The starting design was an 87-residue minibinder with a four-stranded sheet, set against a ChsH2 C-terminal OB-fold domain-containing protein from Burkholderiales. Its structures and every effect on binding described here were computed, and none has been tested experimentally.

Target sequence (possibly one domain of the protein): MFEKPSSSPLAQPFVDGLSKRQLMFQRCEVCAKAQTLARYACQFCGTETLRWYESKGNGKVYSVTQVGRAPSESFKALVPYALAIVSLDEGFKLMGHTRNGVVIGDRVVAHYFEHDGQVLLRFEIASKPE

Starting binder: MNEDDIELADNYVYFKFEDGEYGMAIFFKDADGNVVVVAFFTYKDDKVEIEFMMAMEGSTYEEVEEAVSSVDKEEVEKAIEEWKKEQ

This is the structural model for those sequences.
Amino acid sequence: MFEKPSSSPLAQPFVDGLSKRQLMFQRCEVCAKAQTLARYACQFCGTETLRWYESKGNGKVYSVTQVGRAPSESFKALVPYALAIVSLDEGFKLMGHTRNGVVIGDRVVAHYFEHDGQVLLRFEIASKPE
Amino acid sequence: MNEDDIELADNYVYFKFEDGEYGMAIFFKDADGNVVVVAFFTYKDDKVEIEFMMAMEGSTYEEVEEAVSSVDKEEVEKAIEEWKKEQ
């Protein structure tokens, strides 16, 4: 008998957040460290005390690479495209799309675009003054 | 288990970090070919660790965790080492 909700994965707040153009992340209530989607417990102290928070989406490009061969048919239309690992100011890292020409060290901010009915995360250069 | 909705895609994306660390993104696809999980591994000081996972709509945590845990870290290390030689 299936009494457990099998459609409520640990990453659901992140997925739901993207559709609302929000970047969600977890922080441990015991050690206060921000972290990217952990398996089910804090990767630093092992407690099951992770809570979800919304990131402001500001960060710095930690690494960037260009994809010339897509992992799926859906992404073939985007090739060539760039992927970045971004260090978010809250203290966690995340992978997202970015613009060609972005380099390590660039300041970026989370943006969102729709592709094949999904909202995807894209980091854009954040060099503009208010 | 291994005939579940999620399977490993056949291509990887490699990253180089500024501290001489390396990384590798592995993609998992559902039966329709949509990427539903990205697992990112780091390689530093001869150790491979999973740094983060990103789950897309349509996957469950249990499916994701089982698929990612099936990844052989020694194969990740070998793949990164081979890629380093091509740089």
């Amino acid at each position: 008998m299936f009494e457990k909700p099998s459609s409520s994965p640990l990453a659901q707040p992140f997925v739901d957040g993207l559709s609302k153009r929000q970047l969600m992340f977890q922080r441990c209530e015991v050690c206060a460290k921000a972290q990217t989607l952990a398996r089910y417990a804090c990767q630093f102290c092992g407690t099951e005390t992770l809570r979800w928070y919304e990131s402001k989406g500001n960060g710095k490009v930690y690494s960037v690479t260009q994809v010339g061969r897509a992992p799926s048919e859906s992404f073939k239309a985007l090739v060539p495209y760039a992927l970045a690992i971004v260090s978010l100011d809250e203290g966690f890292k995340l992978m997202g799309h970015t613009r060609n020409g972005v380099v390590i060290g660039d300041r970026v901010v989370a943006h969102y675009f729709e592709h094949d009915g999904q909202v995807l995360l894209r980091f854009e250069i954040a060099s503009k003054p208010e | 288990m291994n005939e579940d909705d999620i399977e490993l895609a056949d291509n990887y994306v490699y990253f180089k970090f500024e501290d001489g660390e390396y990384g590798m993104a592995i993609f998992f696809k559902d039966a329709d070919g949509n990427v539903v999980v990205v697992a990112f591994f780091t390689y530093k000081d001869d150790k491979v660790e999973i740094e983060f996972m990103m789950a897309m709509e349509g996957s469950t945590y249990e499916e994701v965790e089982e698929a990612v845990s099936s990844v052989d870290k020694e194969e990740v290390e070998k793949a990164i080492e081979e890629w380093k030689k091509e740089q």

The binder's first strand paired with a target strand, through backbone hydrogen bonds from binder Y14 to target T65 and binder K16 to target S63. Binder V13, F15, F17, F27, V38, F40, F52 and M54 covered a largely hydrophobic surface around target L83, I85 and M95. At the edges, binder N11 and V35 met the target's R69 to P71 loop, while binder E57 and Y61 reached target V15 and L10. Each trial altered the parent sequence, meaning the best design up to that point.

## Trial 1: position 15

F to P at position 15 was a predicted regression from the parent sequence. From the first strand, binder F15 had contacted target S63, V64, T65, L83, A84, I85 and M95. With proline, no reliable bound arrangement emerged. Proline lacks both the aromatic ring and a backbone NH, so it probably harmed the packing and the strand together.

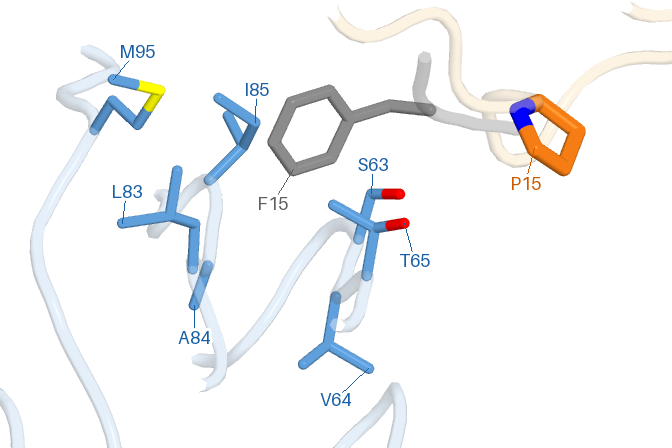
F to P at position 15, overlaid on the earlier design's pose near target T65, L83, I85 and M95, with the old side chain gray, the new one orange and target residues blue. The close-ups each come from a single predicted structure, whose polar contacts are dashed; the description keeps to bonds found in a majority of the models.

## Trial 2: position 12

The predicted affinity conferred by Y to V at position 12 exceeded that of the parent sequence, and the substitution was kept. Neither side chain at this first-strand position touched the target consistently, although binder Y61 gained contact with target A38. Valine favors strands and may have steadied this one, but the contacts offer no clear explanation.

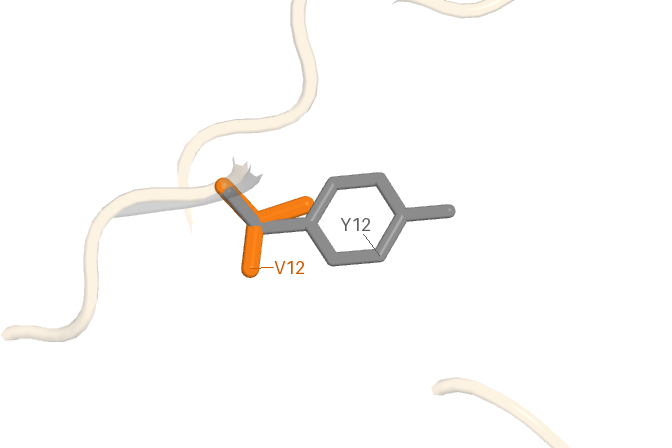
Y to V at position 12, with no target residue near enough to draw.

## Trial 3: position 15

When F to W at position 15 went into the binder, predicted affinity fell. Tryptophan reached the same target residues as phenylalanine, and binder V35 picked up target F75. However, the backbone hydrogen bonds to target T65 and S63 disappeared, as did binder Y61's contact with target A38. The larger ring may have propped the paired strands apart.

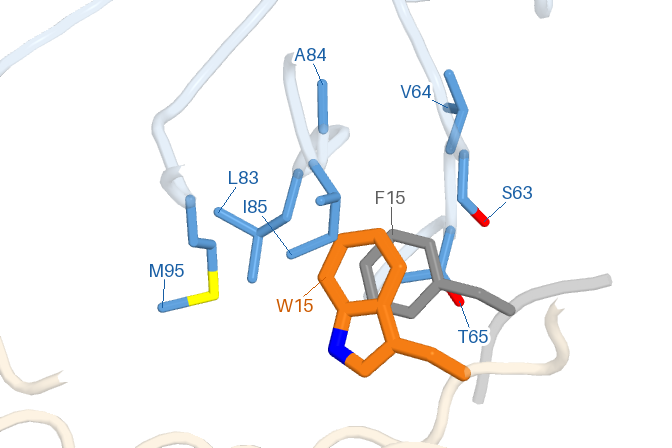
F to W at position 15, among target S63, T65, L83, I85 and M95.

## Trial 4: position 56

M to Y at position 56 was a predicted improvement on the parent sequence and was carried forward. The binder's loop methionine had only grazed target V15, whereas tyrosine lay against target L120, plausibly burying more hydrophobic surface. Binder K29 also gained a hydrogen bond to the backbone of target P71, while binder V35 left P71 and binder Y61 left target A38.

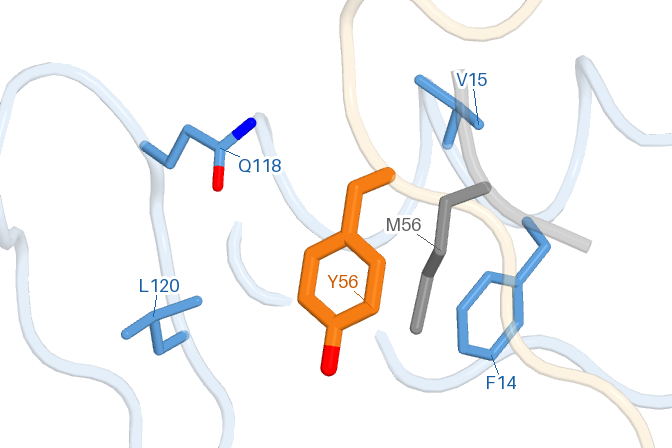
M to Y at position 56, near target F14, V15, Q118 and L120.

## Trial 5: position 15

The predicted affinity conferred by F to L at position 15 trailed that of the parent sequence by a wide margin. The variant had no dependable placement on the target. Leucine is hydrophobic, but its smaller, branched side chain probably could not fill the space between target T65, L83, I85 and M95 as the flat ring had.

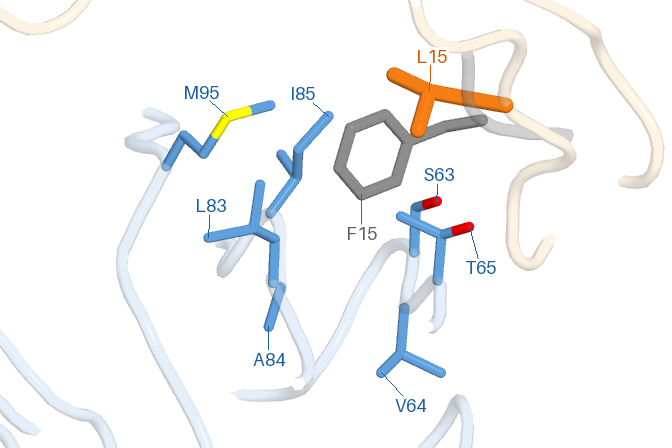
F to L at position 15, beside target T65, L83, I85 and M95.

## Trial 6: position 53

With M to Q at position 53 in the binder, predicted affinity dropped. On the fourth strand, methionine had rested against target L37 and A38 and made a main-chain hydrogen bond with target T36. Glutamine only brushed these residues, and the bond was gone. Its polar amide likely suited this nonpolar patch poorly, letting the backbone slip too.

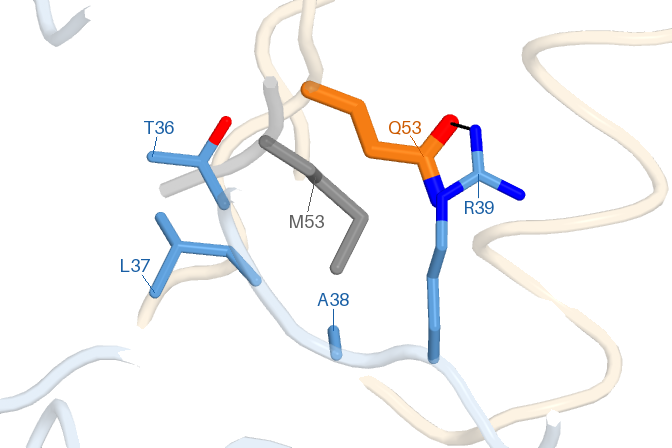
M to Q at position 53, alongside target T36, L37, A38 and R39.

## Trial 7: position 15

F to N at position 15 was a large predicted regression from the parent sequence. The ring's extensive contacts gave way to a complex that could not be modeled with confidence. Asparagine is short and polar, so it would presumably underfill the site and pay a price for leaving water.

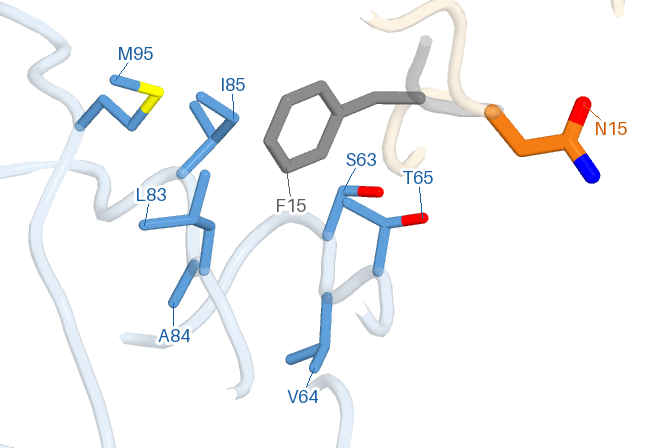
F to N at position 15, overlaid on the earlier design's pose near target T65, L83, I85 and M95.

## Trial 8: position 52

The affinity predicted with F to Y at position 52 fell far short of the parent sequence's. Binder F52, on the fourth strand, had nestled against target I85, K93, L94 and M95, but the tyrosine variant found no convincing binding mode. The only addition was a hydroxyl, which suggests that this spot lacked room or a hydrogen-bond partner for it.

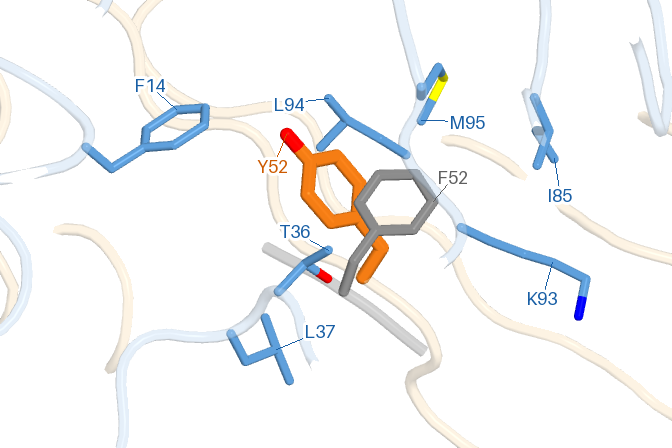
F to Y at position 52, near target I85, K93, L94 and M95.

## Trial 9: positions 15 and 61

When F to L at position 15 and Y to M at position 61 went in together, predicted affinity fell sharply. Binder F15 had filled its site by target I85 and M95, and Y61, on the second helix, had touched target L10. The variant could not be placed reliably. Leucine alone had already had that effect, so methionine offered no rescue, and its own effect remained unknown.

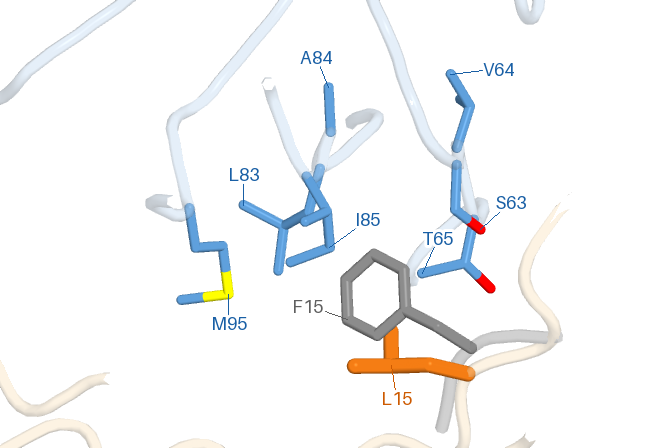
F to L at position 15, overlaid on the earlier design's pose beside target T65, L83, I85 and M95.

## Trial 10: position 25

A to S at position 25 was a major predicted step back from the parent sequence. This second-strand alanine had made only glancing contact with target M95, yet serine left the binder without a trustworthy pose. So light a contact hardly explains the loss. A hydroxyl may have been unwelcome beside the hydrophobic center, or may have disturbed the binder's sheet.

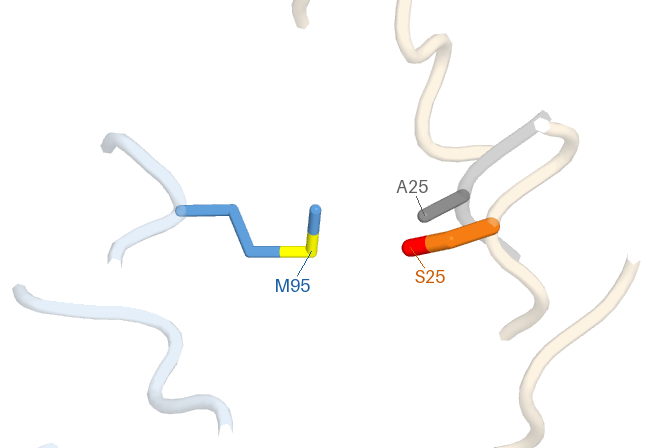
A to S at position 25, next to target M95.

## Trial 11: position 55

The predicted affinity conferred by A to T at position 55 lagged far behind that of the parent sequence. Both residues, on the fourth strand, skimmed target A11, F14 and V15, and alanine had also brushed L18. Farther away, binder F15 lost target A84, binder E21 lost its hydrogen bond to target Y62, and binder E51 lost target K93. Threonine's branch may have nudged the whole sheet out of position.

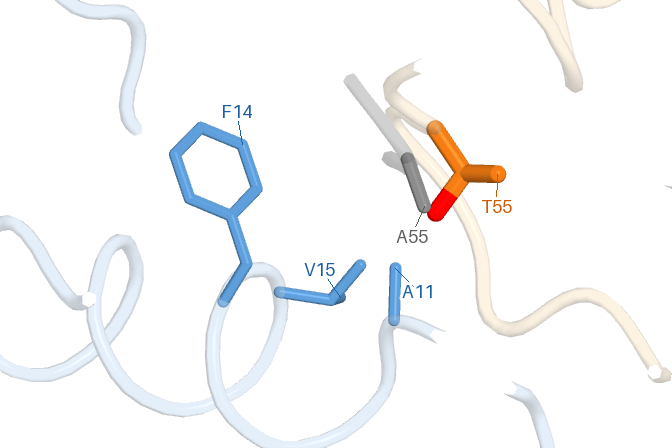
A to T at position 55, facing target A11, F14 and V15.

## Trial 12: positions 14 and 66

With Y to F at position 14 and E to R at position 66, predicted affinity rose, and both substitutions were kept. Binder F14 preserved the hydrogen bond to target T65, as a backbone interaction would allow. Position 66, on the second helix, had no persistent target contact before or after. Binder V68 gained a backbone hydrogen bond to target R39, while binder Y61 left target L10. Neither substitution was tried alone, so the credit could not be assigned.

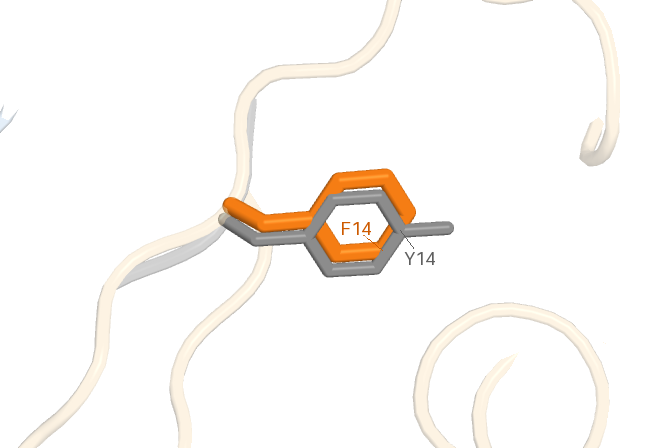
Y to F at position 14, with no target residue within drawing range.

## Trial 13: position 13

V to P at position 13 was a severe predicted regression from the parent sequence. Binder V13 had leaned on target V67 and L83, and with proline the binder's placement became uncertain. Proline restricts the backbone and removes a hydrogen-bond donor, which probably distorted the first strand just ahead of its pairing with the target.

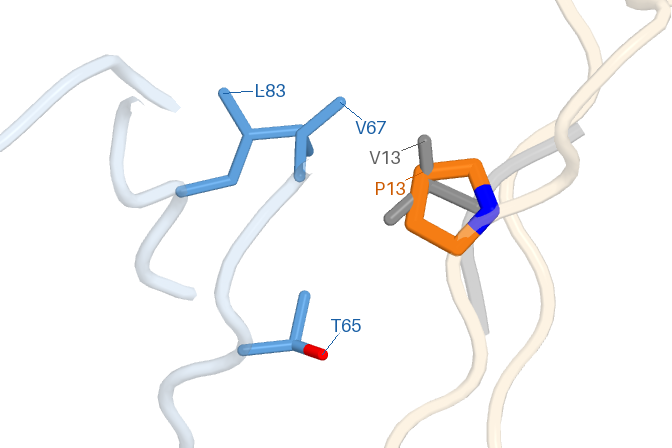
V to P at position 13, near target T65, V67 and L83.

## Trial 14: position 53

The predicted affinity conferred by M to I at position 53 roughly equaled that of the parent sequence, which stayed unchanged. Isoleucine kept the main-chain bond with target T36 and the contact with target L37, and binder E57 gained a backbone hydrogen bond to target Q118. Taken with the glutamine result, this suggested that hydrophobic character mattered more here than exact shape.

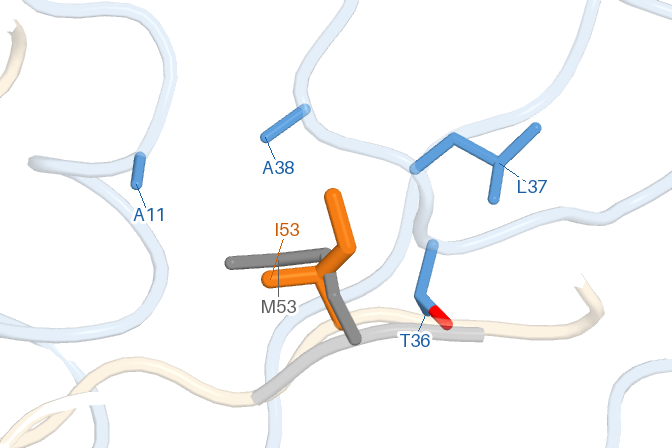
M to I at position 53, by target A11, T36, L37 and A38.

## Trial 15: position 10

When D to G at position 10 was introduced, predicted affinity fell steeply. The aspartate, on the binder's first helix, had lightly touched target A70 and P71, while glycine made no lasting contact. Binder N11 engaged those residues instead, but the backbone bonds from binder M53 to target T36 and binder V68 to target R39 vanished. Glycine may have loosened the helix, and it also removed a negative charge near target R69.

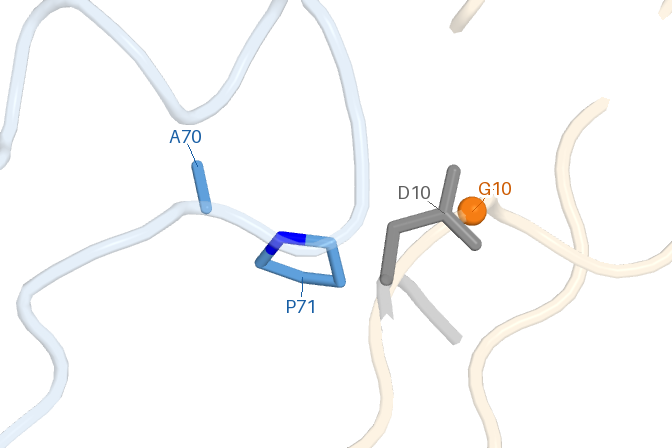
D to G at position 10, close to target A70 and P71.

## Trial 16: position 21

E to L at position 21 was a large predicted setback relative to the parent sequence. The second-strand glutamate had hydrogen-bonded to target Y62, which leucine's side chain cannot do, and leucine scarcely reached it. Binder Y61 regained target L10, but binder I50 lost target L37, and the backbone bonds to target T36 and R39 broke. The glutamate probably helped hold the binder's orientation.

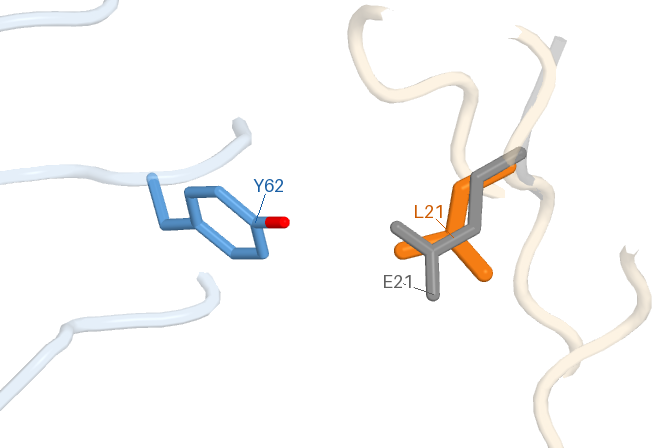
E to L at position 21, beside target Y62.

## Trial 17: position 27

The predicted affinity conferred by F to Y at position 27 surpassed that of the parent sequence, and the substitution was retained. On the second strand, phenylalanine had contacted target P71 and M95. Tyrosine kept P71 and traded M95 for target F75, while binder V38 also left M95. Unlike position 52, this site lay toward the rim, where the ring could meet another aromatic and the hydroxyl could plausibly reach water.

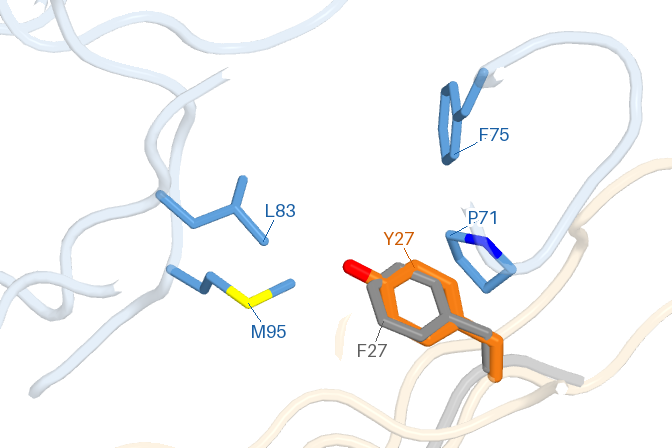
F to Y at position 27, among target P71, F75, L83 and M95.

## Trial 18: position 59

With S to V at position 59 in the binder, predicted affinity dropped a long way. The loop serine had grazed target V15, and valine grazed target S8 instead. Binder N11 gained target A70 and P71, and binder V38 regained target M95. However, binder E21, E51 and M53 lost their respective links to target Y62, K93 and T36. Valine may have reshaped the loop and shifted the binder, though the local contacts explain little.

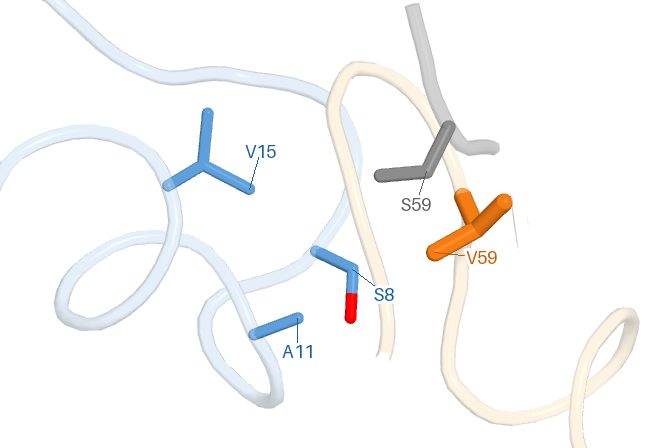
S to V at position 59, near target S8, A11 and V15.

## What the predictions favor

The best design came from trial 17 and carried Y to V at position 12, Y to F at 14, F to Y at 27, M to Y at 56 and E to R at 66. It had a confidently modeled interface and was predicted to bind far better than the starting design.

Final binder: MNEDDIELADNVVFFKFEDGEYGMAIYFKDADGNVVVVAFFTYKDDKVEIEFMMAYEGSTYEEVERAVSSVDKEEVEKAIEEWKKEQ

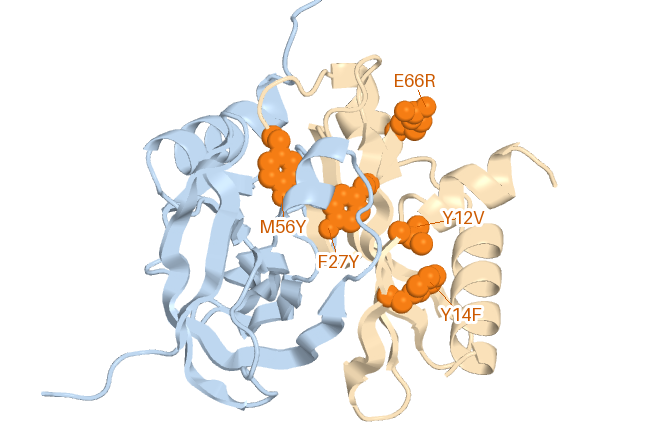
The final complex, with the target pale blue, the binder pale orange and side chains that differ from the start as orange spheres.

The predictions favor a binder that pairs its first strand with target S63 and T65 and covers target L83, I85 and M95 with closely fitted hydrophobic side chains. Phenylalanine was preferred at binder position 15 over every alternative tried, and at 52 over tyrosine. Binder V13, F17, F40 and M54 completed that surface. Position 53 suited a hydrophobic residue, methionine or isoleucine, against target L37.

Toward the rim, the models favor tyrosine at binder position 27, against target P71 and F75, and at 56, which rested on target L18 in the final complex. They also favor keeping binder E21 for its hydrogen bond to target Y62, and binder D10, which ended up in a salt bridge with target R69. Binder E51 formed a salt bridge with target K93, although it was never varied.

The predictions argue against proline in the pairing strand, added polar groups at binder positions 15, 25, 52 and 53, and glycine at 10. Even lightly contacting positions were sensitive, so the models favor keeping alanine at 25 and 55 and serine at 59.